Client: The target is complement component C8 gamma chain: MLPPGTATLLTLLLAAGSLGQKPQRPRRPASPISTIQPKANFDAQQFAGTWLLVAVGSACRFLQEQGHRAEATTLHVAPQGTAMAVSTFRKLDGICWQVRQLYGDTGVLGRFLLQARDARGAVHVVVAETDYQSFAVLYLERAGQLSVKLYARSLPVSDSVLSGFEQRVQEAHLTEDQIFYFPKYGFCEAADQFHVLDEVRR

The starting nanobody, numbered sequentially along its chain, is: EVQLVESGGGLVQPGGSLRLSCVGSGRTSRIFRTGWYRQAPGQEPEFLARISRRGRIKYADSVKGRFTISRDLAKSTVYLQMDYLKPEDTAVYYCNAKLRGYGEQAWGQGTQVTVSS

In silico complex, binder last:
């Protein structure tokens, strides 16, 4: 039995946004994420492994109102053909939960699509900046709402990395008040079989 | 390494005003957001107002129009002006600072505000 808030919070942290359903018409102005350049010659093998969530820039109302309750989050990336198998780990009440997702190939290196499992729509993902060894900046978009995430291999991150992230948030038309820094303690990387949410589709 | 000290609380009659101060010391350059919360006995803490490093302000709906947050950067001080006070505003008022780079924060010791009916 899934606790009432677990799936929603985990999905929100992974998917990066609250959503309104808008008419499709005009998806014709290019979506905001289409202007974001992926990392040149993105290499999924070098990107593989463990990343720690440092910060999120998002207009999501849940984060603006409840972001003080955010918990330490680990991302694990495993290349799977031209896709990436991505797991997010977070503790809820002392128990590690895992959400498994597949970042589908789009034909463009560094751009991925997380297929929708419900009416909220697909999530577009761009790995925009990374040195593979210390930090990564990812952009996520659902229903036209763009979010920016900063990940690190280890903590602490340098002031220059933080400043670069903050600049990208500003350039994404998000305000300083919409930046949320995540806890540096409480990471987990393993969940038992009863605490796994499988969002992978065939 | 960031310390916050509140002052300005006290006893006031309904309809009166108080101005709370939150003085920061230590490595205040690490602060990216400062805010005010309150907690009455037996209740959960309530967000009131916050001001970001660049001056963006947010208020809780419950106090909008009556409370005003402001700051003096030269004194490393954030203020909460509270007007038209009501007995239900009686609580301990806390200053909070969110620190850049991690979900770390600093809290002041709190200052009591009592609105006597």
């Amino acid at each position: 039995m899934l606790p009432p808030g677990t799936a929603t919070l985990l999905t929100l942290l992974l998917a990066a946004g609250s959503l309104g359903q808008k008419p499709q018409r005009p998806r014709r102005p290019a979506s905001p994420i289409s202007t974001i350049q992926p990392k040149a010659n993105f290499d999924a093998q070098q990107f593989a492994g463990t990343w720690l969530l440092v910060a999120v820039g998002s207009a999501c109302r849940f984060l603006q109102e409840q972001g003080h309750r955010a918990e330490a989050t680990t991302l694990h990336v495993a290349p799977q053909g031209t896709a990436m198998a991505v797991s997010t780990f977070r503790k809820l009440d002392g128990i590690c939960w895992q959400v498994r997702q597949l970042y589908g190939d789009t034909g463009v290196l560094g751009r991925f699509l997380l297929q929708a499992r419900d009416a909220r729509g697909a999530v577009h993902v761009v790995v925009a900046e990374t040195d593979y060894q210390s930090f990564a900046v990812l952009y996520l978009e659902r229903a036209g709402q763009l979010s920016v995430k900063l990940y690190a291999r280890s903590l602490p991150v340098s002031d220059s990395v933080l400043s670069g992230f903050e600049q990208r948030v500003q350039e994404a038309h998000l305000t300083e008040d919409q930046i949320f820094y995540f806890p540096k303690y409480g990471f987990c990387e393993a969940a038992d079989q009863f605490h796994v949410l499988d969002e992978v589709r065939r | 390494e960031v310390q916050l000290v509140e002052s300005g609380g006290g006893l006031v009659q309904p309809g009166g005003s108080l101005r709370l101060s939150c003085v920061g010391s230590g490595r205040t350059s690490r602060i990216f957001r400062t805010g005010w919360y309150r907690q009455a006995p037996g209740q959960e803490p309530e967000f009131l107002a916050r001001i970001s490093r660049r001056g963006r302000i947010k208020y809780a709906d419950s106090v909008k129009g009556r409370f005003t947050i402001s700051r003096d950067l030269a004194k490393s001080t954030v203020y909460l002006q509270m007007d038209y006070l009501k007995p239900e505003d009686t609580a301990v008022y806390y200053c909070n600072a969110k620190l850049r780079g991690y979900g770390e924060q600093a809290w002041g010791q709190g200052t009591q505000v009592t609105v006597s009916s």

Consultant: Every structure and outcome here is computed, and none has experimental support.

Client: True or false: relative to the starting design, R100→W + Y102→L in CDR3 would favor binding.

Consultant: False; the prediction disfavors binding. The binder's R100 forms salt bridges with target D159 and E166 and a hydrogen bond with S163, while its Y102 lies against target L155, P156 and K184 and bonds to the V157 backbone. The variant cannot be placed reliably. Losing the charge and the hydroxyl could both matter, but their effects are inseparable here.

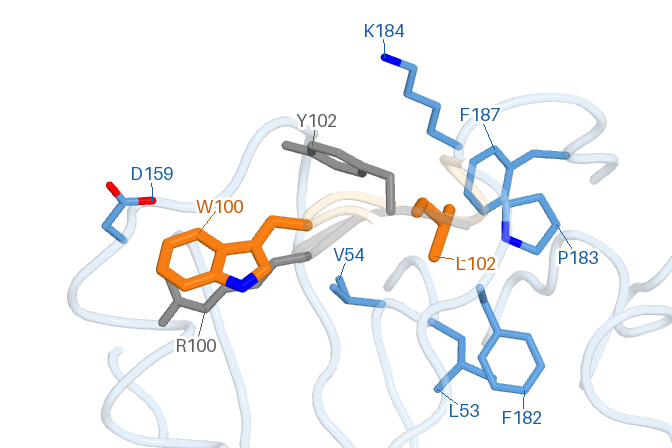
R100→W + Y102→L laid onto the earlier pose near target D159, F182 and K184, with old side chains gray, new ones orange and target residues blue. Throughout, dashed lines are the polar contacts of just the one model drawn; only those that persist from model to model count as bonds in the text.

Client: How does L99→V + G103→T fare against the parent, meaning the best design so far?

Consultant: It fares worse in the prediction, with no dependable binding position. In CDR3, L99 only grazes target Y181, but G103 makes a backbone hydrogen bond with target F182. A branched threonine might disturb that pairing, though valine could also contribute.

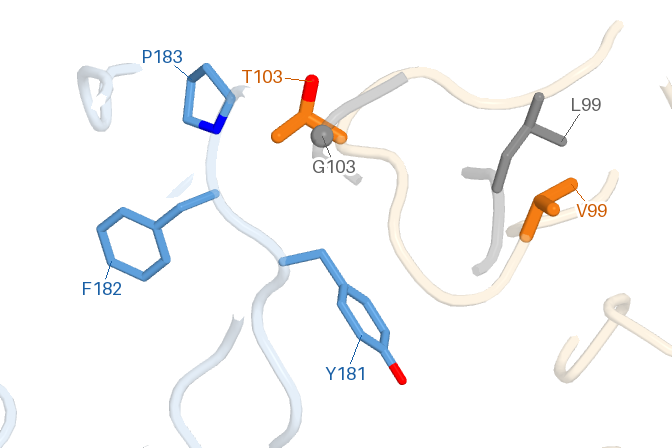
L99→V + G103→T beside target Y181, F182 and P183.

Client: Does R100→K weaken or strengthen the binder's grip?

Consultant: It weakens the predicted grip, and the docking becomes uncertain. Lysine keeps the positive charge, so charge alone seems insufficient. Arginine's longer reach and broad guanidinium group probably let it engage target D159, S163 and E166 together.

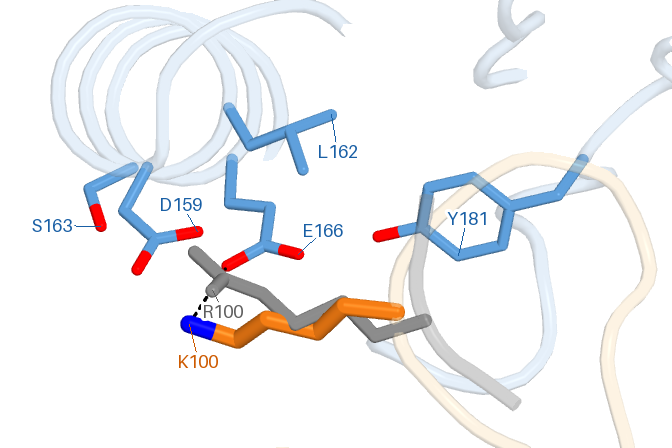
R100→K with target D159, S163 and E166.

Client: True or false: R33→E + R56→N strengthens binding.

Consultant: False; predicted binding gets weaker, and no trustworthy arrangement emerges. In the parent, R33 of CDR1 donates hydrogen bonds to the backbone of target E176, D177 and I179, while R56 of CDR2 touches target T175. Glutamate cannot donate those bonds and may be repelled by this acidic loop, although neither mutation is tested alone.

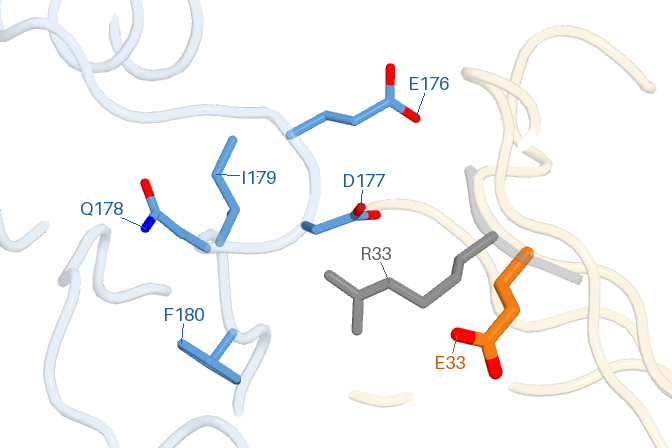
R33→E near target E176, D177 and I179.

Client: Is R100→P + G101→T harmful or helpful to the complex?

Consultant: Harmful, as modelled, leaving the binder's placement unresolved. Proline removes the salt bridges to target D159 and E166 and constrains the backbone. Threonine adds bulk where G101 just brushes target V54, L162 and Y181. Either could upset CDR3.

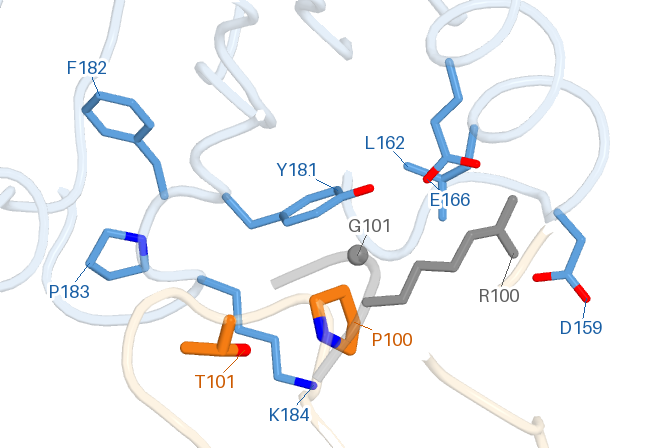
R100→P + G101→T near target D159, L162, E166 and Y181.

Client: Would one expect L99→F to bind less well than the parent?

Consultant: No; better binding is predicted, and this becomes the parent. Like leucine, phenylalanine hardly reaches target Y181. The gains lie elsewhere: binder G103 adds a backbone hydrogen bond with Y181, and binder K58 bonds to target Q64. The ring may help settle CDR3, but its own contacts don't explain the improvement.

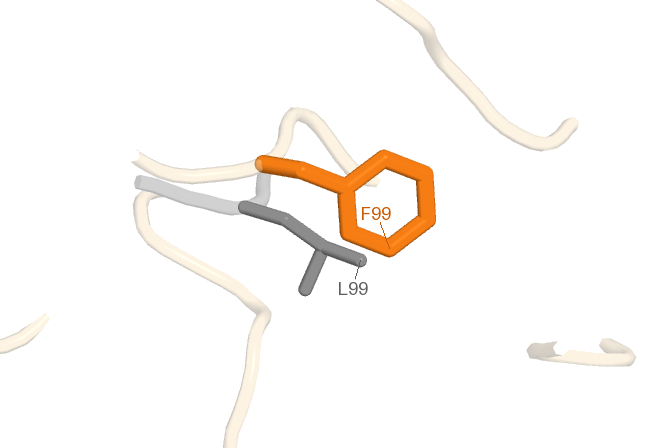
L99→F, with no target residue close enough to draw.

Client: True or false: G101→W + Q105→L would favor binding relative to this parent.

Consultant: False; binding is predicted to suffer greatly, and the variant finds no convincing position. Tryptophan may not fit where glycine skims target V54, L162 and Y181. Leucine also lacks the amide that Q105, further along CDR3, uses to bond to the backbone of target H68.

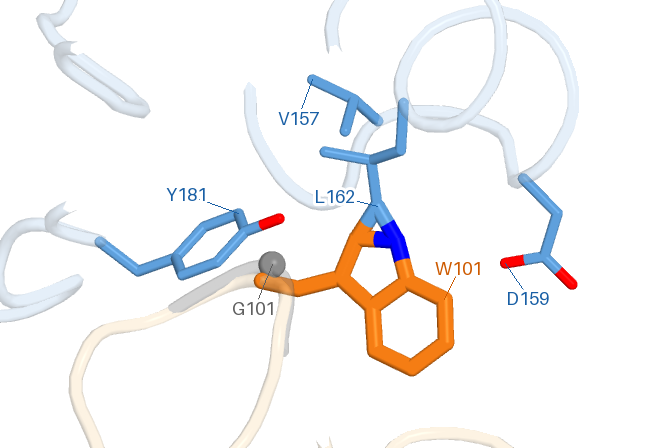
G101→W among target V157, D159, L162 and Y181.

Client: How does R53→H fare?

Consultant: About equally in the prediction, so the parent stays. This CDR2 position trades a salt bridge with target E176 for a faint contact, and binder G103 loses its bond to target Y181. Both appear dispensable here, a reminder that salt bridges differ in value.

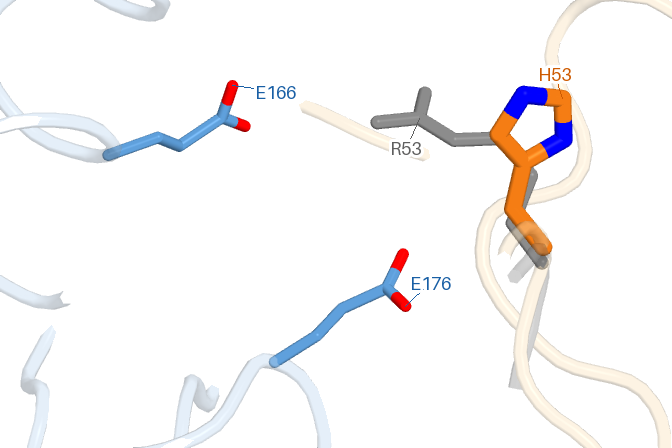
R53→H near target E166 and E176.

Client: Does K98→L + G103→I tighten or loosen the grip?

Consultant: It loosens the modelled grip. Binder K98 rests against target H68, whereas leucine has no lasting partner. I103 touches target Y181, F182 and P183 but gives up glycine's backbone hydrogen bonds, and binder Y102 leaves target L155. The added nonpolar contact apparently fails to offset these combined losses.

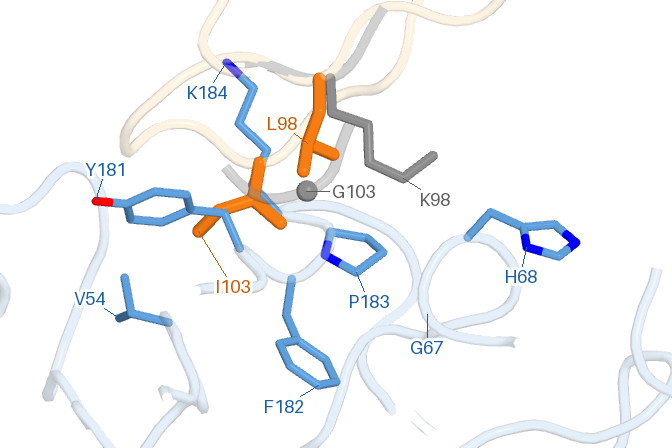
K98→L + G103→I with target H68, Y181, F182 and P183.

Client: True or false: S52→G + G103→A strengthens binding.

Consultant: True, predicted binding improves, and both mutations carry forward. A103 loses the backbone bond to target Y181 but keeps the one to F182 and nestles against F182 and P183, so a methyl group seems to fit. In CDR2, G52 gives up serine's hydrogen bond to target E176, while binder R53 and R56 gain contacts with E176 and R54 bonds to target Q170. Binder R33, Y37 and R50 lose some contacts. Neither mutation can take sole credit.

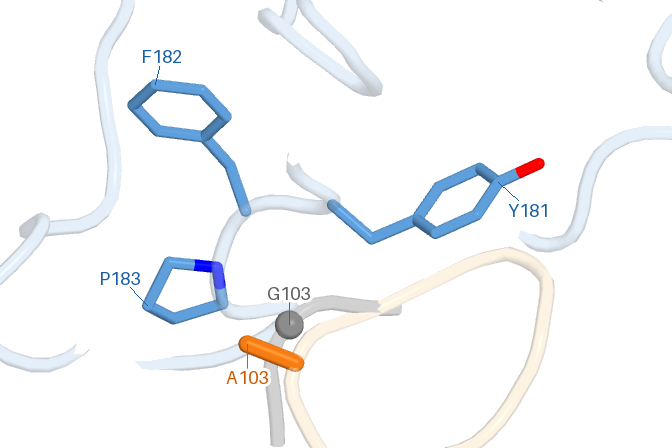
G103→A beside target Y181, F182 and P183.

Client: Is R56→S + Y102→I helpful or harmful?

Consultant: Helpful in the prediction, making this the new parent. R56 gives up a salt bridge with target D177, but serine hydrogen-bonds to target E176 through both backbone and side chain. Binder R33 also regains its bond to the D177 backbone. Y102 by now contacts only target K184, and isoleucine preserves that. A short polar residue may suit position 56, though this step doesn't isolate it.

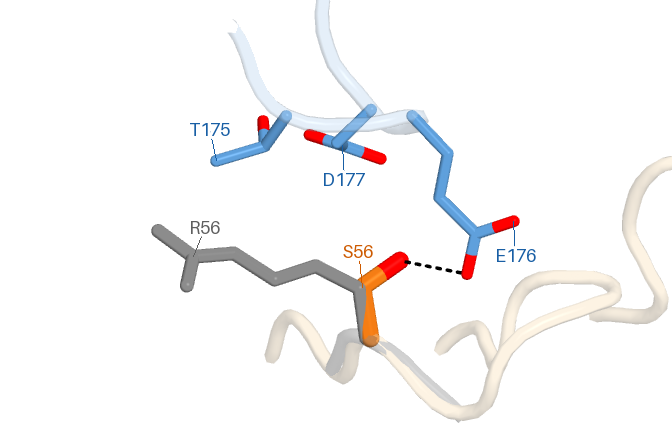
R56→S near target T175, E176 and D177.

Client: Should one anticipate weaker binding from F32→L?

Consultant: Yes, much weaker binding is predicted. In CDR1, F32 spans target I179 and Y181, whereas leucine keeps only Y181, and neighboring binder R33 loses its bond to the target D177 backbone. The broad, flat ring probably covers this hydrophobic patch in a way leucine cannot.

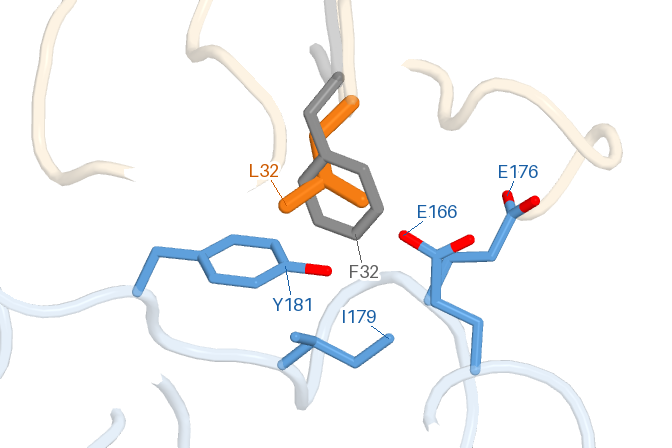
F32→L near target I179 and Y181.

Client: True or false: relative to the parent, R53→F would favor binding.

Consultant: False; it is predicted to disfavor binding. Position 53 keeps its backbone bond to target E176, but binder R33 loses its bond to target D177 and binder R100 slips off target Y181. Since histidine was tolerated in an earlier parent, a nonpolar ring may be less welcome beside this acidic surface. The local contact itself offers no explanation.

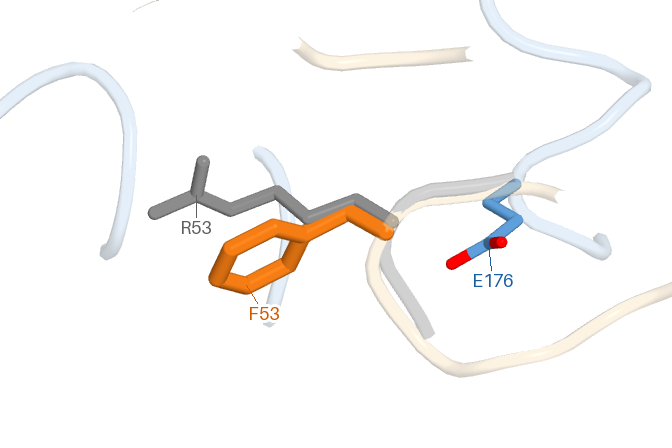
R53→F beside target E176.

Client: How does R100→I + A103→V compare with the parent?

Consultant: It fares worse, and the modelled binder shifts. I100 touches target Y181 but loses the polar links to D159, S163 and E166, while V103 no longer holds target F182 or P183. Binder R33 also releases the target backbone. Binder R30 and R53 take up salt bridges with D159 and E166 respectively, apparently without making up the loss.

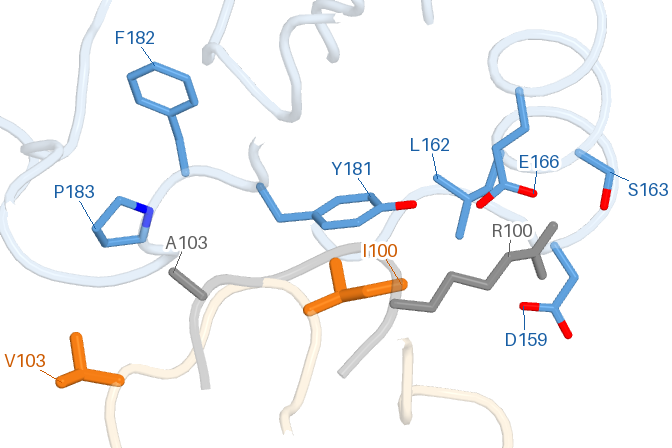
R100→I + A103→V with target D159, E166, F182 and P183.

Client: Does F32→L + E104→D strengthen or weaken the hold on the target?

Consultant: It sharply weakens the predicted hold. L32 again misses target I179, and in CDR3 the shorter aspartate fails to keep E104's salt bridge with target K184. Because F32→L alone is already very costly, the price of losing that bridge remains unclear.

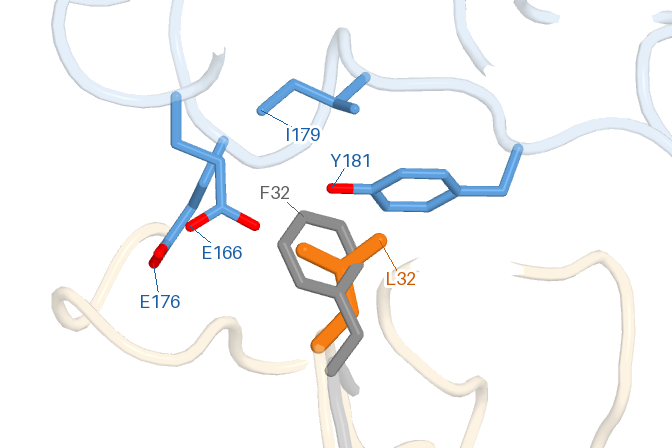
F32→L with target E166, E176, I179 and Y181.

Client: True or false: G52→Y strengthens binding.

Consultant: True, computed binding improves, and this variant becomes the parent. Glycine scarcely meets target E176, whereas tyrosine lies against both E176 and D177. Binder R33 loses its bonds to the backbone of target E176, D177 and I179, so the new contact surface plausibly outweighs them.

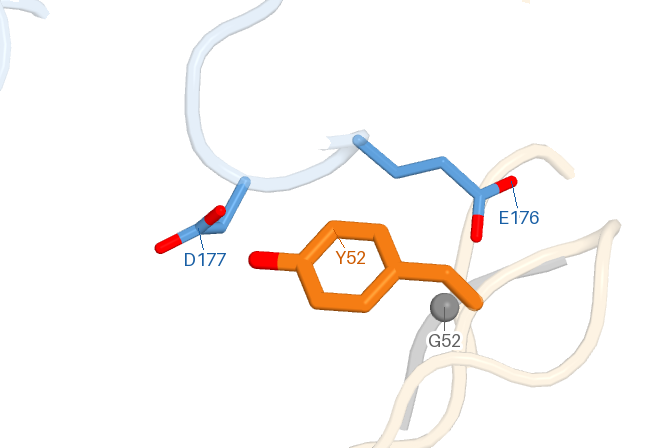
G52→Y beside target E176 and D177.

Client: Is R100→H harmful or helpful to the complex?

Consultant: Very harmful, by prediction. Histidine touches target L162 and Y181 but loses the salt bridges to D159 and E166 and the hydrogen bond to S163. Binder R53 picks up E166 while dropping its backbone bond to target E176. Shorter and mostly uncharged, histidine seems unable to span the acidic face of this helix.

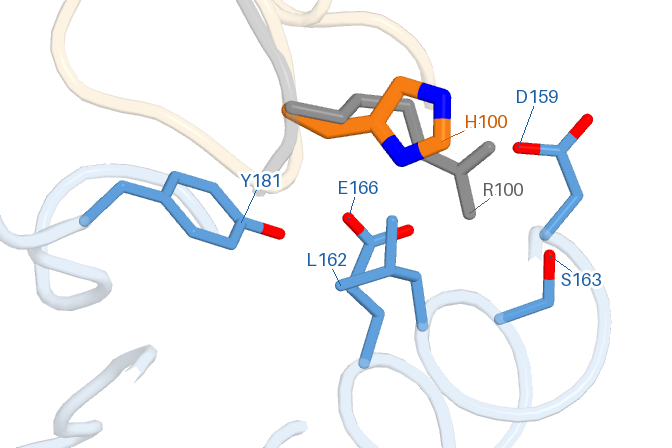
R100→H near target D159, L162, S163 and E166.

Client: Would one expect G101→R to bind less well than the parent?

Consultant: Yes, far weaker binding is expected, with no reliable placement. G101 makes only glancing contact with target V54, L162 and Y181, yet every variant replacing it does worse, and here the change stands alone. The site may lack room for a side chain, or the loop may need glycine's flexibility.

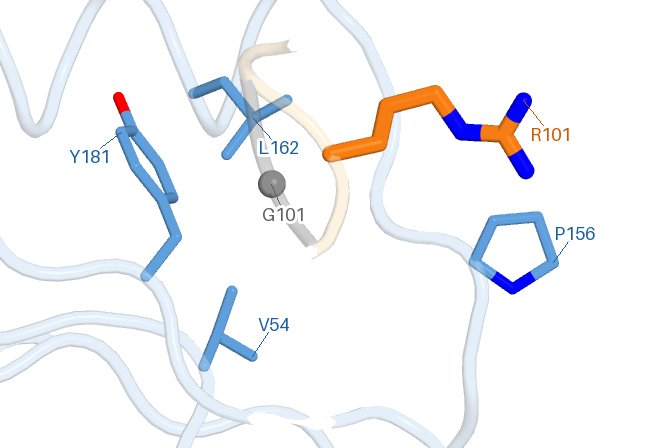
G101→R among target V54, P156, L162 and Y181.

Client: Which design comes out best overall?

Consultant: The one carrying S52→Y + R56→S + L99→F + Y102→I + G103→A. It has a confidently modelled interface and is predicted to bind far better than the start: EVQLVESGGGLVQPGGSLRLSCVGSGRTSRIFRTGWYRQAPGQEPEFLARIYRRGSIKYADSVKGRFTISRDLAKSTVYLQMDYLKPEDTAVYYCNAKFRGIAEQAWGQGTQVTVSS

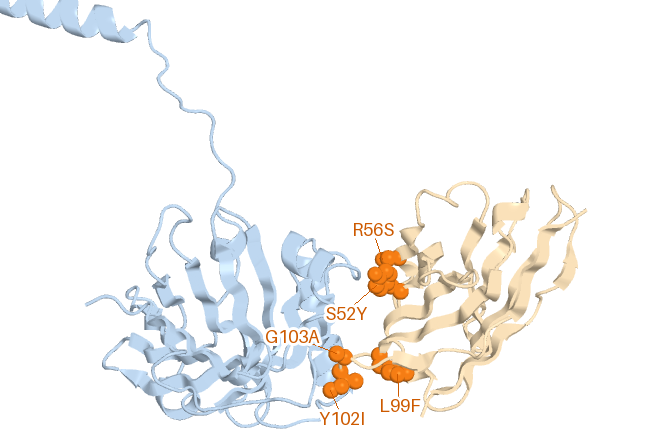
The whole final complex, with the target pale blue, the binder pale orange and side chains that differ from the start as orange spheres.

Client: What does this target want from a binder?

Consultant: The predictions favor arginine at binder position 100, reaching target D159, S163 and E166, with glycine next to it at 101. They favor phenylalanine at 32 over target I179 and Y181, and phenylalanine at 99, whose benefit seems indirect.

Along the target's E176 and D177 loop, they favor tyrosine at binder 52 and hydrogen bonds from the backbone of 53, 54 and 56. Serine at 56 and alanine at 103, which pairs with the target F182 backbone, both belong to improved designs, though each arrives with another mutation. Binder I102 and E104 meet target K184, with their individual worth unresolved.

The predictions argue against replacing R100, even with lysine, and against leucine at 32, phenylalanine at 53 or bulk at 101. Branched side chains at 103 and glutamate at 33 also look unfavorable, although that evidence comes only from paired mutations.